Tuning a nanobody against a Streptomyces acyl carrier protein

The target, an acyl carrier protein from an unclassified Streptomyces (possibly one domain of it): MWDERFEYVLRGSLPYPDVDVEFRTDTDLRDLGLDSLGVVDLLAELEKIYRVNCMDLVLDAENLTRVGDLWQVVRRSREKQRDAAA

The starting nanobody: QVQLVESGGGLVRTGGSLRLSCAASGSISGYDIYKWYRQAPGLQREWIATIFATGRIKYASSVEGRFTGSRENEETVYLYLNNLEPEDTAVYYCEVYSVTDSKVYWGQGTQVTVSS

The site was mostly helical. One stretch of the target presented Glu4, Arg5, Tyr8 and Gly12, followed by a loop running from Leu14 to Asp18, and another presented Asp41, Ala44, Glu45, Lys48 and Ile49. The nanobody's CDR3 lay against the first stretch, while CDR1 and CDR2 reached the second. Residues are numbered sequentially along each chain, without an antibody scheme.

All structures and binding effects here were computed, not measured. Each variant was built on and compared with the best design so far, called the template.

The first variant changed tyrosine 31 to alanine in CDR1, removing a ring that rested on the target's Lys48 and Arg51. The modelled interaction stayed about the same. Alanine only grazed the target's Lys48 and Ile49, and the binder's Thr54 slipped off Lys48, so these contacts apparently contributed little. The template kept its tyrosine.

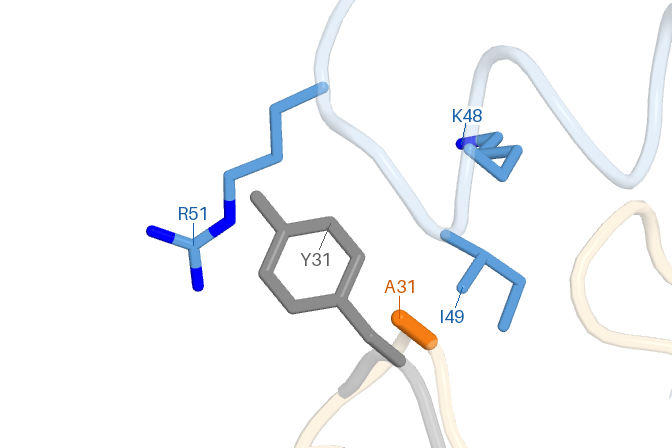
Tyrosine 31 to alanine near the target's Lys48, Ile49 and Arg51, with the old side chain gray, the new one orange and target residues blue. Each close-up shows one of several predicted models, with close polar atoms joined by dashes; some don't hold up in repeat predictions, and the text doesn't count them.

In CDR2, arginine 56 to histidine replaced a residue that lay against the target's Asp41 and formed a salt bridge with Glu45. This was computed to be strongly unfavorable, and no reliable complex emerged. Histidine is shorter and mostly uncharged, so it probably could not serve this acidic patch.

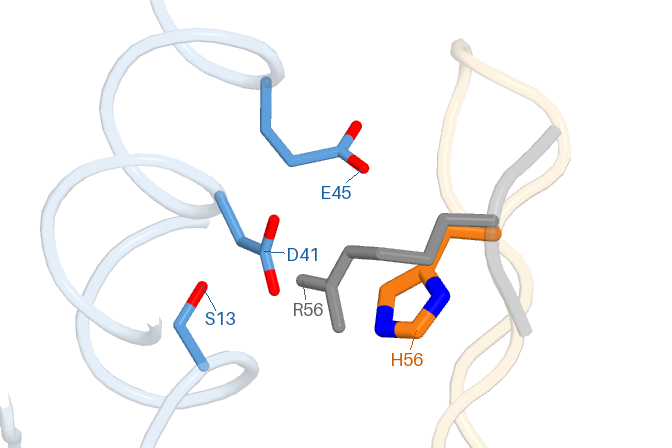
Arginine 56 to histidine beside the target's Ser13, Asp41 and Glu45.

Next came phenylalanine 52 to isoleucine together with tyrosine 97 to glycine. The binder's Phe52 had covered the target's Gly12 and Glu45, and its Tyr97 had leaned on Arg5 and Tyr8. The modelled interaction got much weaker, leaving the binder's position uncertain. Losing both rings presumably removed much packing surface, though either change could have been responsible.

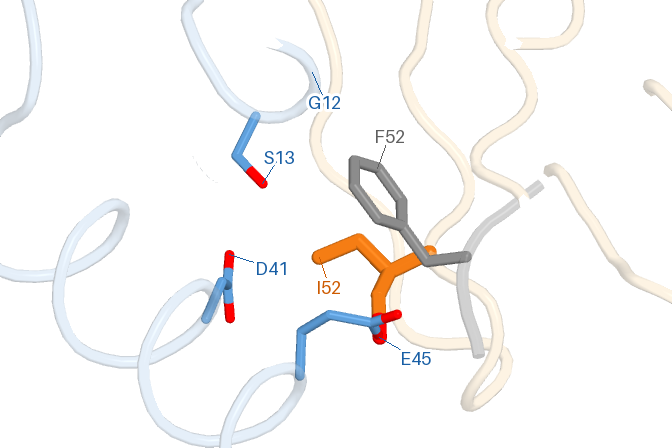
Phenylalanine 52 to isoleucine near the target's Gly12, Ser13, Asp41 and Glu45.

Another variant paired tyrosine 31 to tryptophan with threonine 54 to tyrosine. The binder's Tyr31 touched the target's Lys48 and Arg51, while Thr54 nestled against Ala44, Glu45 and Lys48, hydrogen bonding to Glu45 through both backbone and side chain. The pair was computed to be highly unfavorable, with no dependable pose. A ring may not fit the threonine's snug spot, but the tryptophan could also have interfered.

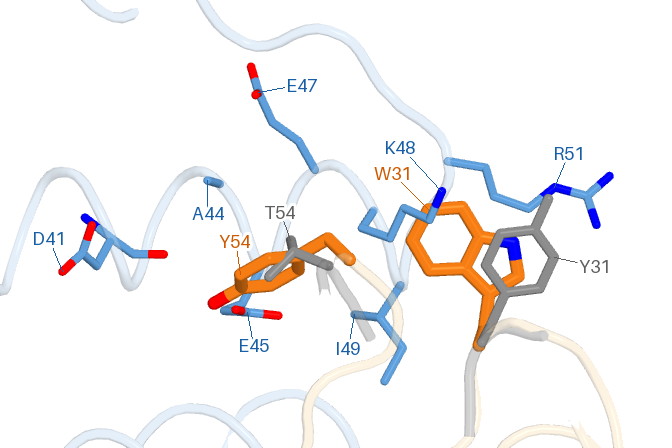
Tyrosine 31 to tryptophan and threonine 54 to tyrosine, laid onto the template's pose near the target's Ala44, Glu45, Lys48 and Arg51.

Tyrosine 97 to glutamate put an acid in place of the CDR3 ring lying on the target's Arg5 and Tyr8. The modelled interaction weakened sharply, and the binder found no convincing placement. Although Arg5 offered an opposite charge, nonpolar contact with Tyr8 probably mattered more.

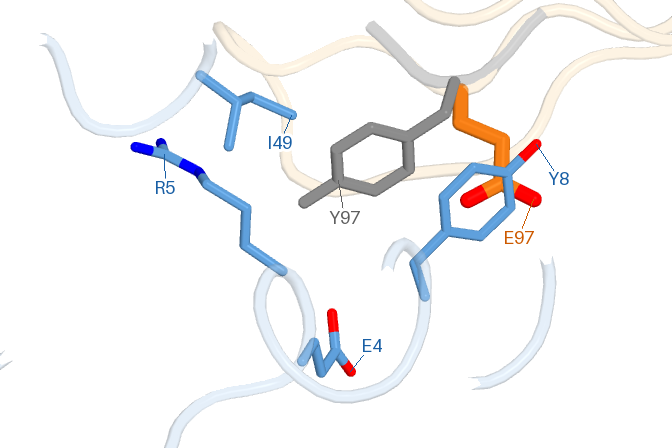
Tyrosine 97 to glutamate, laid onto the template's pose by the target's Arg5 and Tyr8.

Tyrosine 97 to valine was then combined with serine 102 to glutamate. The tyrosine had sat on the target's Arg5 and Tyr8, whereas the serine only brushed Glu4 and Arg5. The modelled interaction got stronger, and this variant became the template. The binder shifted, setting Val97 on the target's Tyr8 and Gly12. Its Glu102 met Glu4, despite their like charges, and Tyr8, to which it made a backbone hydrogen bond. The binder's Lys35 gained a hydrogen bond to the target's Arg11 backbone, while its Trp47 left Pro17. With both changes and the pose moving together, the credit could not be assigned.

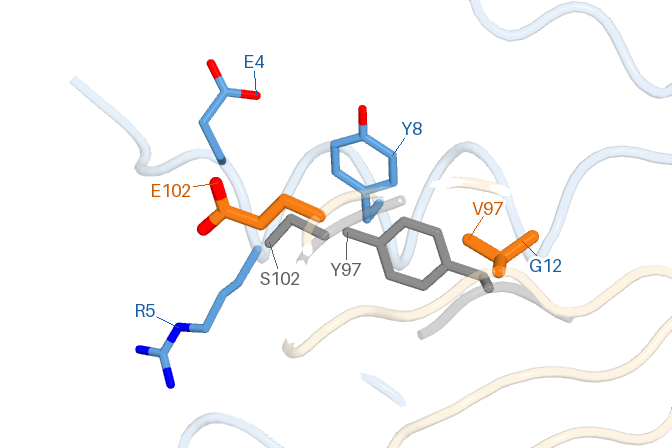
Tyrosine 97 to valine and serine 102 to glutamate near the target's Glu4, Arg5, Tyr8 and Gly12, with the old binder laid onto the new pose.

In this template, the binder's Lys35 touched the target's Gly12 and hydrogen bonded to the backbone of Arg11 and Leu14. Changing lysine 35 to tyrosine was computed to be very unfavorable and gave no trustworthy complex. A rigid ring probably could not mimic a flexible chain offering its amino group to backbone carbonyls.

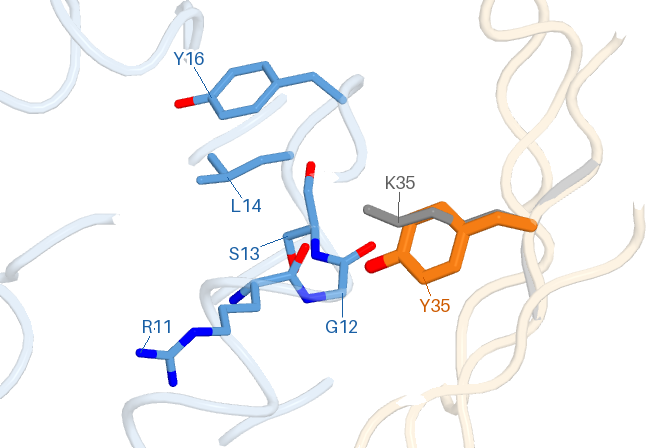
Lysine 35 to tyrosine, laid onto the template's pose by the target's Arg11, Gly12 and Leu14.

Lysine 35 to arginine altered that same backbone contact, alongside threonine 50 to aspartate, at a CDR2 position that scarcely reached the target's Gly12. A far weaker modelled interaction followed, without a settled pose. Keeping the positive charge was not enough here: arginine may have been too bulky, or the aspartate costly to bury.

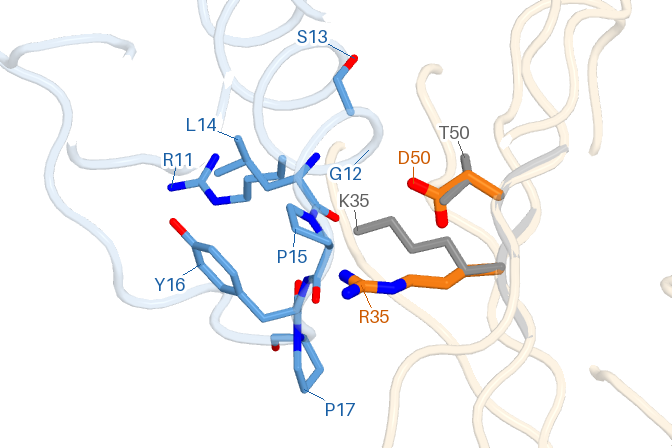
Lysine 35 to arginine and threonine 50 to aspartate, laid onto the template's pose near the target's Arg11, Gly12 and Leu14.

Valine 99 to tyrosine enlarged a CDR3 residue tucked among the target's Arg5, Tyr8, Val9 and Ile49. The change was computed to be markedly unfavorable. Tyrosine kept Tyr8 and Ile49 but lost Arg5 and Val9, and the binder's Glu102 came away from the target's Glu4. A new hydrogen bond from the binder's Tyr37 to the target's Pro15 backbone did not compensate. The hollow seemed to suit a compact side chain.

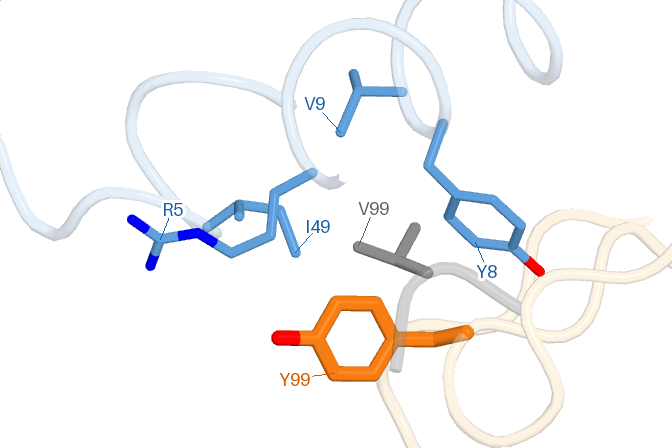
Valine 99 to tyrosine among the target's Arg5, Tyr8, Val9 and Ile49.

Phenylalanine 52 to tryptophan widened the CDR2 ring, which now rested on the target's Ser13 and Glu45. The modelled interaction became much weaker. Tryptophan did add a hydrogen bond to Ser13 and contact with Asp41, but the binder's Thr54 lost its hydrogen bonds to Glu45. The larger ring likely won its contacts at the expense of a more valuable neighbor.

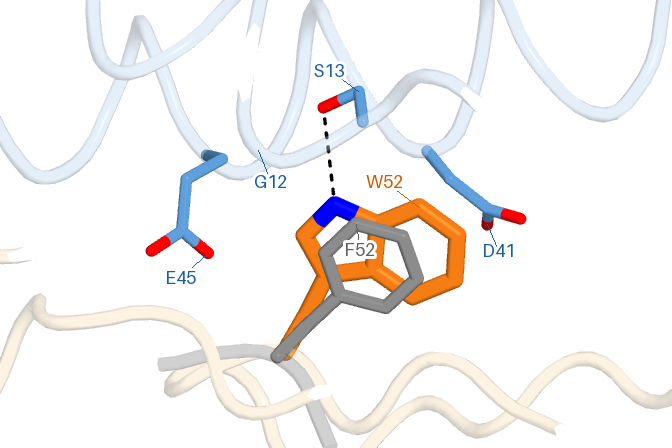
Phenylalanine 52 to tryptophan beside the target's Ser13, Asp41 and Glu45.

Valine 97 to phenylalanine replaced the small side chain sitting on the target's Tyr8 and Gly12. It was computed to be favorable and was carried forward, with Glu102, as the new template. The pose shifted again, and the ring spread across the target's Glu4, Arg5 and Tyr8. The binder's Ile33 and Lys35 moved from Gly12 onto Tyr8, with Lys35 giving up its bond to Arg11. Broader nonpolar cover of this helix plausibly explained the gain.

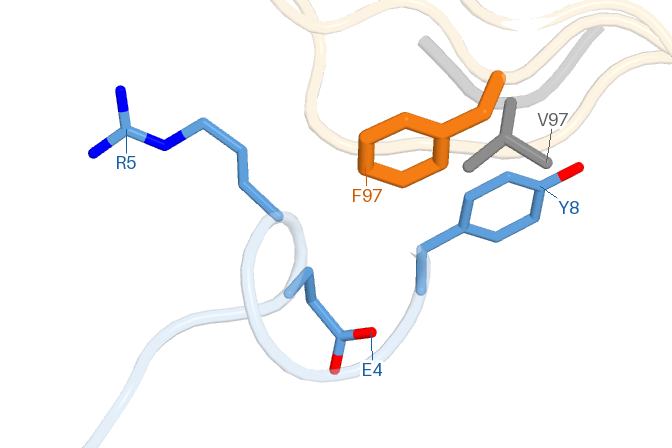
Valine 97 to phenylalanine by the target's Glu4, Arg5 and Tyr8, with the old binder laid onto the new pose.

Tyrosine 31 to proline came with valine 104 to tyrosine, at positions touching the target's Lys48 and Arg51, and its Tyr8, respectively. Together they made the modelled interaction far weaker. Proline still reached Lys48 and the new tyrosine still met Tyr8, but the binder's Arg56 lost its salt bridge to Glu45, and its Glu95 lost a hydrogen bond to Tyr8. Either a constrained CDR1 or crowding around Tyr8 might have disturbed those polar contacts.

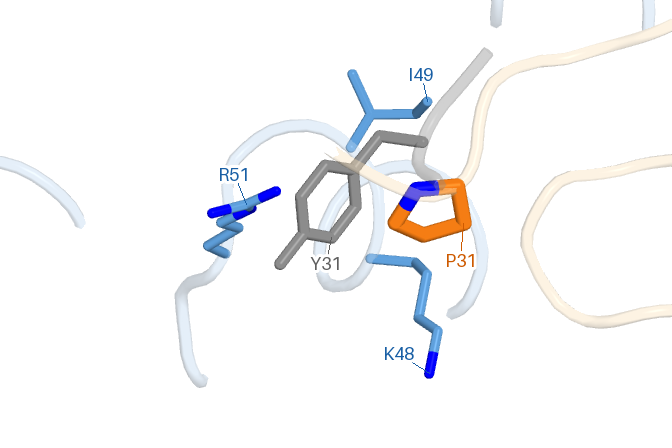
Tyrosine 31 to proline near the target's Lys48, Ile49 and Arg51.

Phenylalanine 97 to asparagine exchanged the ring over the target's Glu4, Arg5 and Tyr8 for a small amide. The computed effect was severely unfavorable, with no credible placement. As with glutamate earlier, a polar side chain seemed a poor match for this surface.

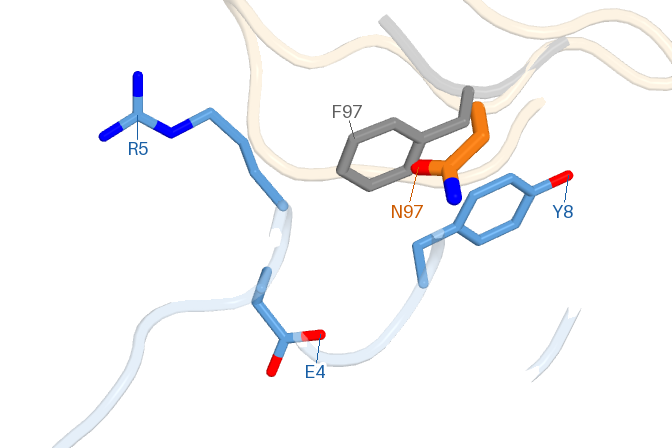
Phenylalanine 97 to asparagine, laid onto the template's pose by the target's Glu4, Arg5 and Tyr8.

Lysine 35 to arginine returned, now with glutamate 95 to isoleucine. The lysine lay against the target's Tyr8, and the glutamate hydrogen bonded to it. The modelled interaction weakened greatly and the pose became unreliable. Isoleucine could not make that bond, but arginine had also featured in an earlier unfavorable pair, so both remained suspects.

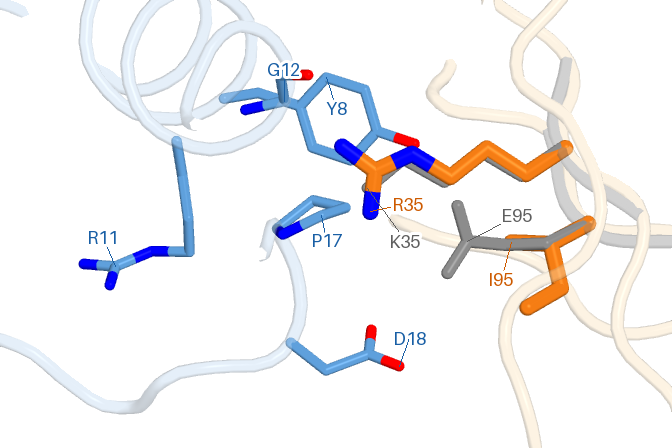
Lysine 35 to arginine and glutamate 95 to isoleucine, laid onto the template's pose near the target's Tyr8, Arg11 and Gly12.

Tyrosine 31 to alanine was revisited alongside valine 104 to lysine, affecting contacts with the target's Lys48 and Arg51 and with its Tyr8. The computed effect was roughly neutral, and the template stood. Alanine settled against Lys48 and Ile49, while the new lysine kept contact with Tyr8, perhaps through its hydrocarbon stem.

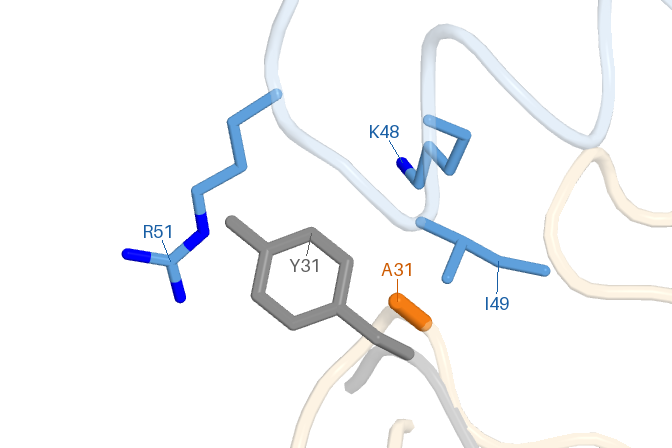
Tyrosine 31 to alanine beside the target's Lys48, Ile49 and Arg51.

Tyrosine 31 to methionine placed a flexible chain where the ring met the target's Lys48 and Arg51. The modelled interaction hardly moved, so tyrosine stayed. Methionine traded Arg51 for Ile49, again suggesting that the Arg51 contact was dispensable.

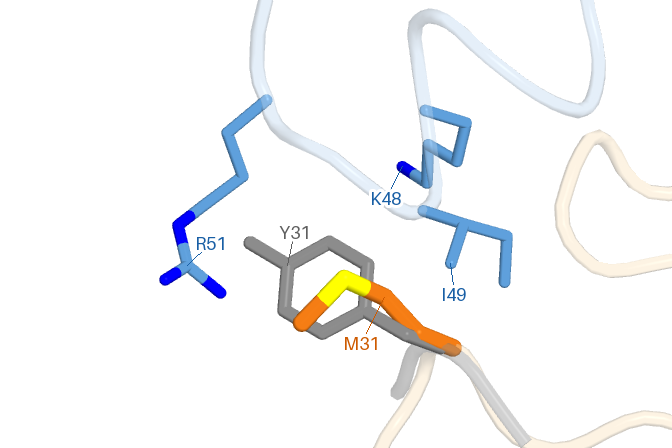
Tyrosine 31 to methionine near the target's Lys48, Ile49 and Arg51.

Tyrosine 31 to phenylalanine, beside the target's Lys48 and Arg51, was joined by threonine 54 to asparagine, at the residue that fitted against Ala44 and Lys48 and hydrogen bonded to Glu45. This combination was computed to be deeply unfavorable, yielding no clear pose. Since position 31 had tolerated alanine and methionine, losing the threonine was the likelier cause, although that change was never tested alone.

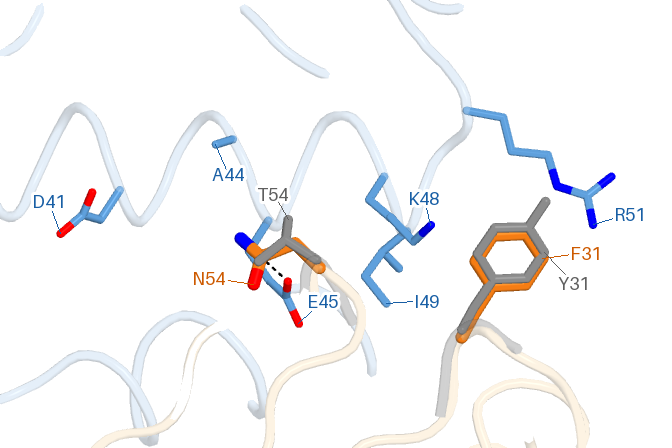
Tyrosine 31 to phenylalanine and threonine 54 to asparagine near the target's Ala44, Glu45, Lys48 and Arg51.

Glutamate 95 to lysine was paired with glutamate 102 to phenylalanine. The binder's Glu95 hydrogen bonded to the target's Tyr8. Its Glu102 lay on Glu4 and Arg5 and bonded to the Glu4 backbone, close to the like charge of Asp3. The modelled interaction got dramatically weaker, with no firm placement. Lost hydrogen bonds may have outweighed any relief from repulsion, but the two changes could not be separated.

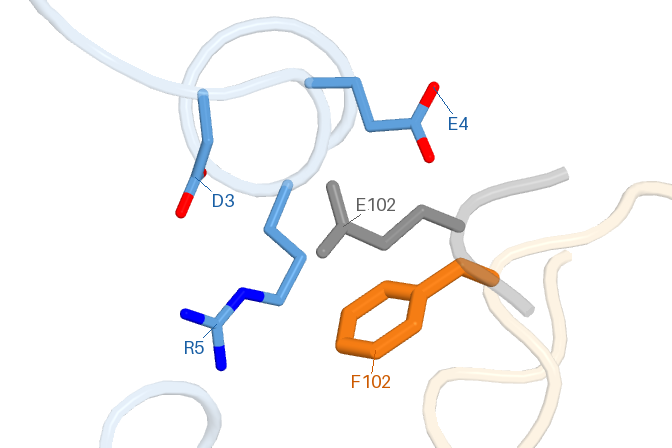
Glutamate 102 to phenylalanine by the target's Asp3, Glu4 and Arg5.

The best design overall carried just tyrosine 97 to phenylalanine and serine 102 to glutamate. Its modelled interaction was far stronger than that of the starting nanobody, and its interface was predicted with confidence.

Its sequence: QVQLVESGGGLVRTGGSLRLSCAASGSISGYDIYKWYRQAPGLQREWIATIFATGRIKYASSVEGRFTGSRENEETVYLYLNNLEPEDTAVYYCEVFSVTDEKVYWGQGTQVTVSS

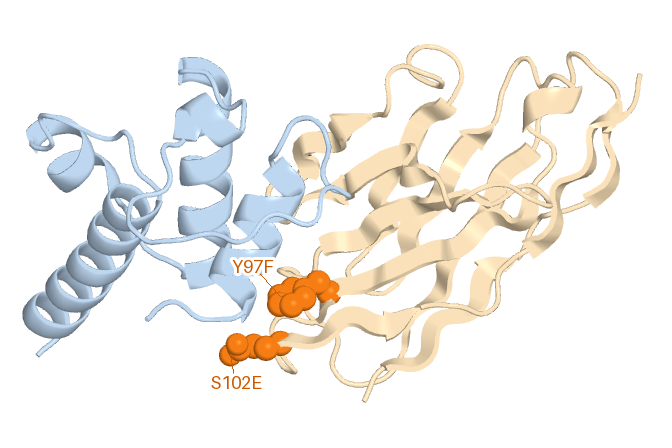
The final complex, with the target pale blue, the binder pale orange and the side chains that differ from the start shown as orange spheres.

For this target, the predictions favor a binder that surrounds Tyr8 and anchors on Glu45. Around the target's Tyr8, they favor a nonpolar residue at binder position 97, preferably phenylalanine, with lysine at 35 and a compact valine at 99 reaching toward Ile49. Glutamates at 95 and 102 supply modelled hydrogen bonds, though neither was tested in isolation. At the target's Glu45, they favor the binder's Arg56 for its salt bridge, Phe52 for packing and probably Thr54 for its hydrogen bonds.

Binder position 31 appears to accept alanine or methionine, and 104 lysine, without predicted gain. The predictions disfavor glutamate or asparagine at 97, histidine at 56, tyrosine at 35 or 99, and tryptophan at 52, where extra contacts came at the cost of the hydrogen bonds to the target's Glu45.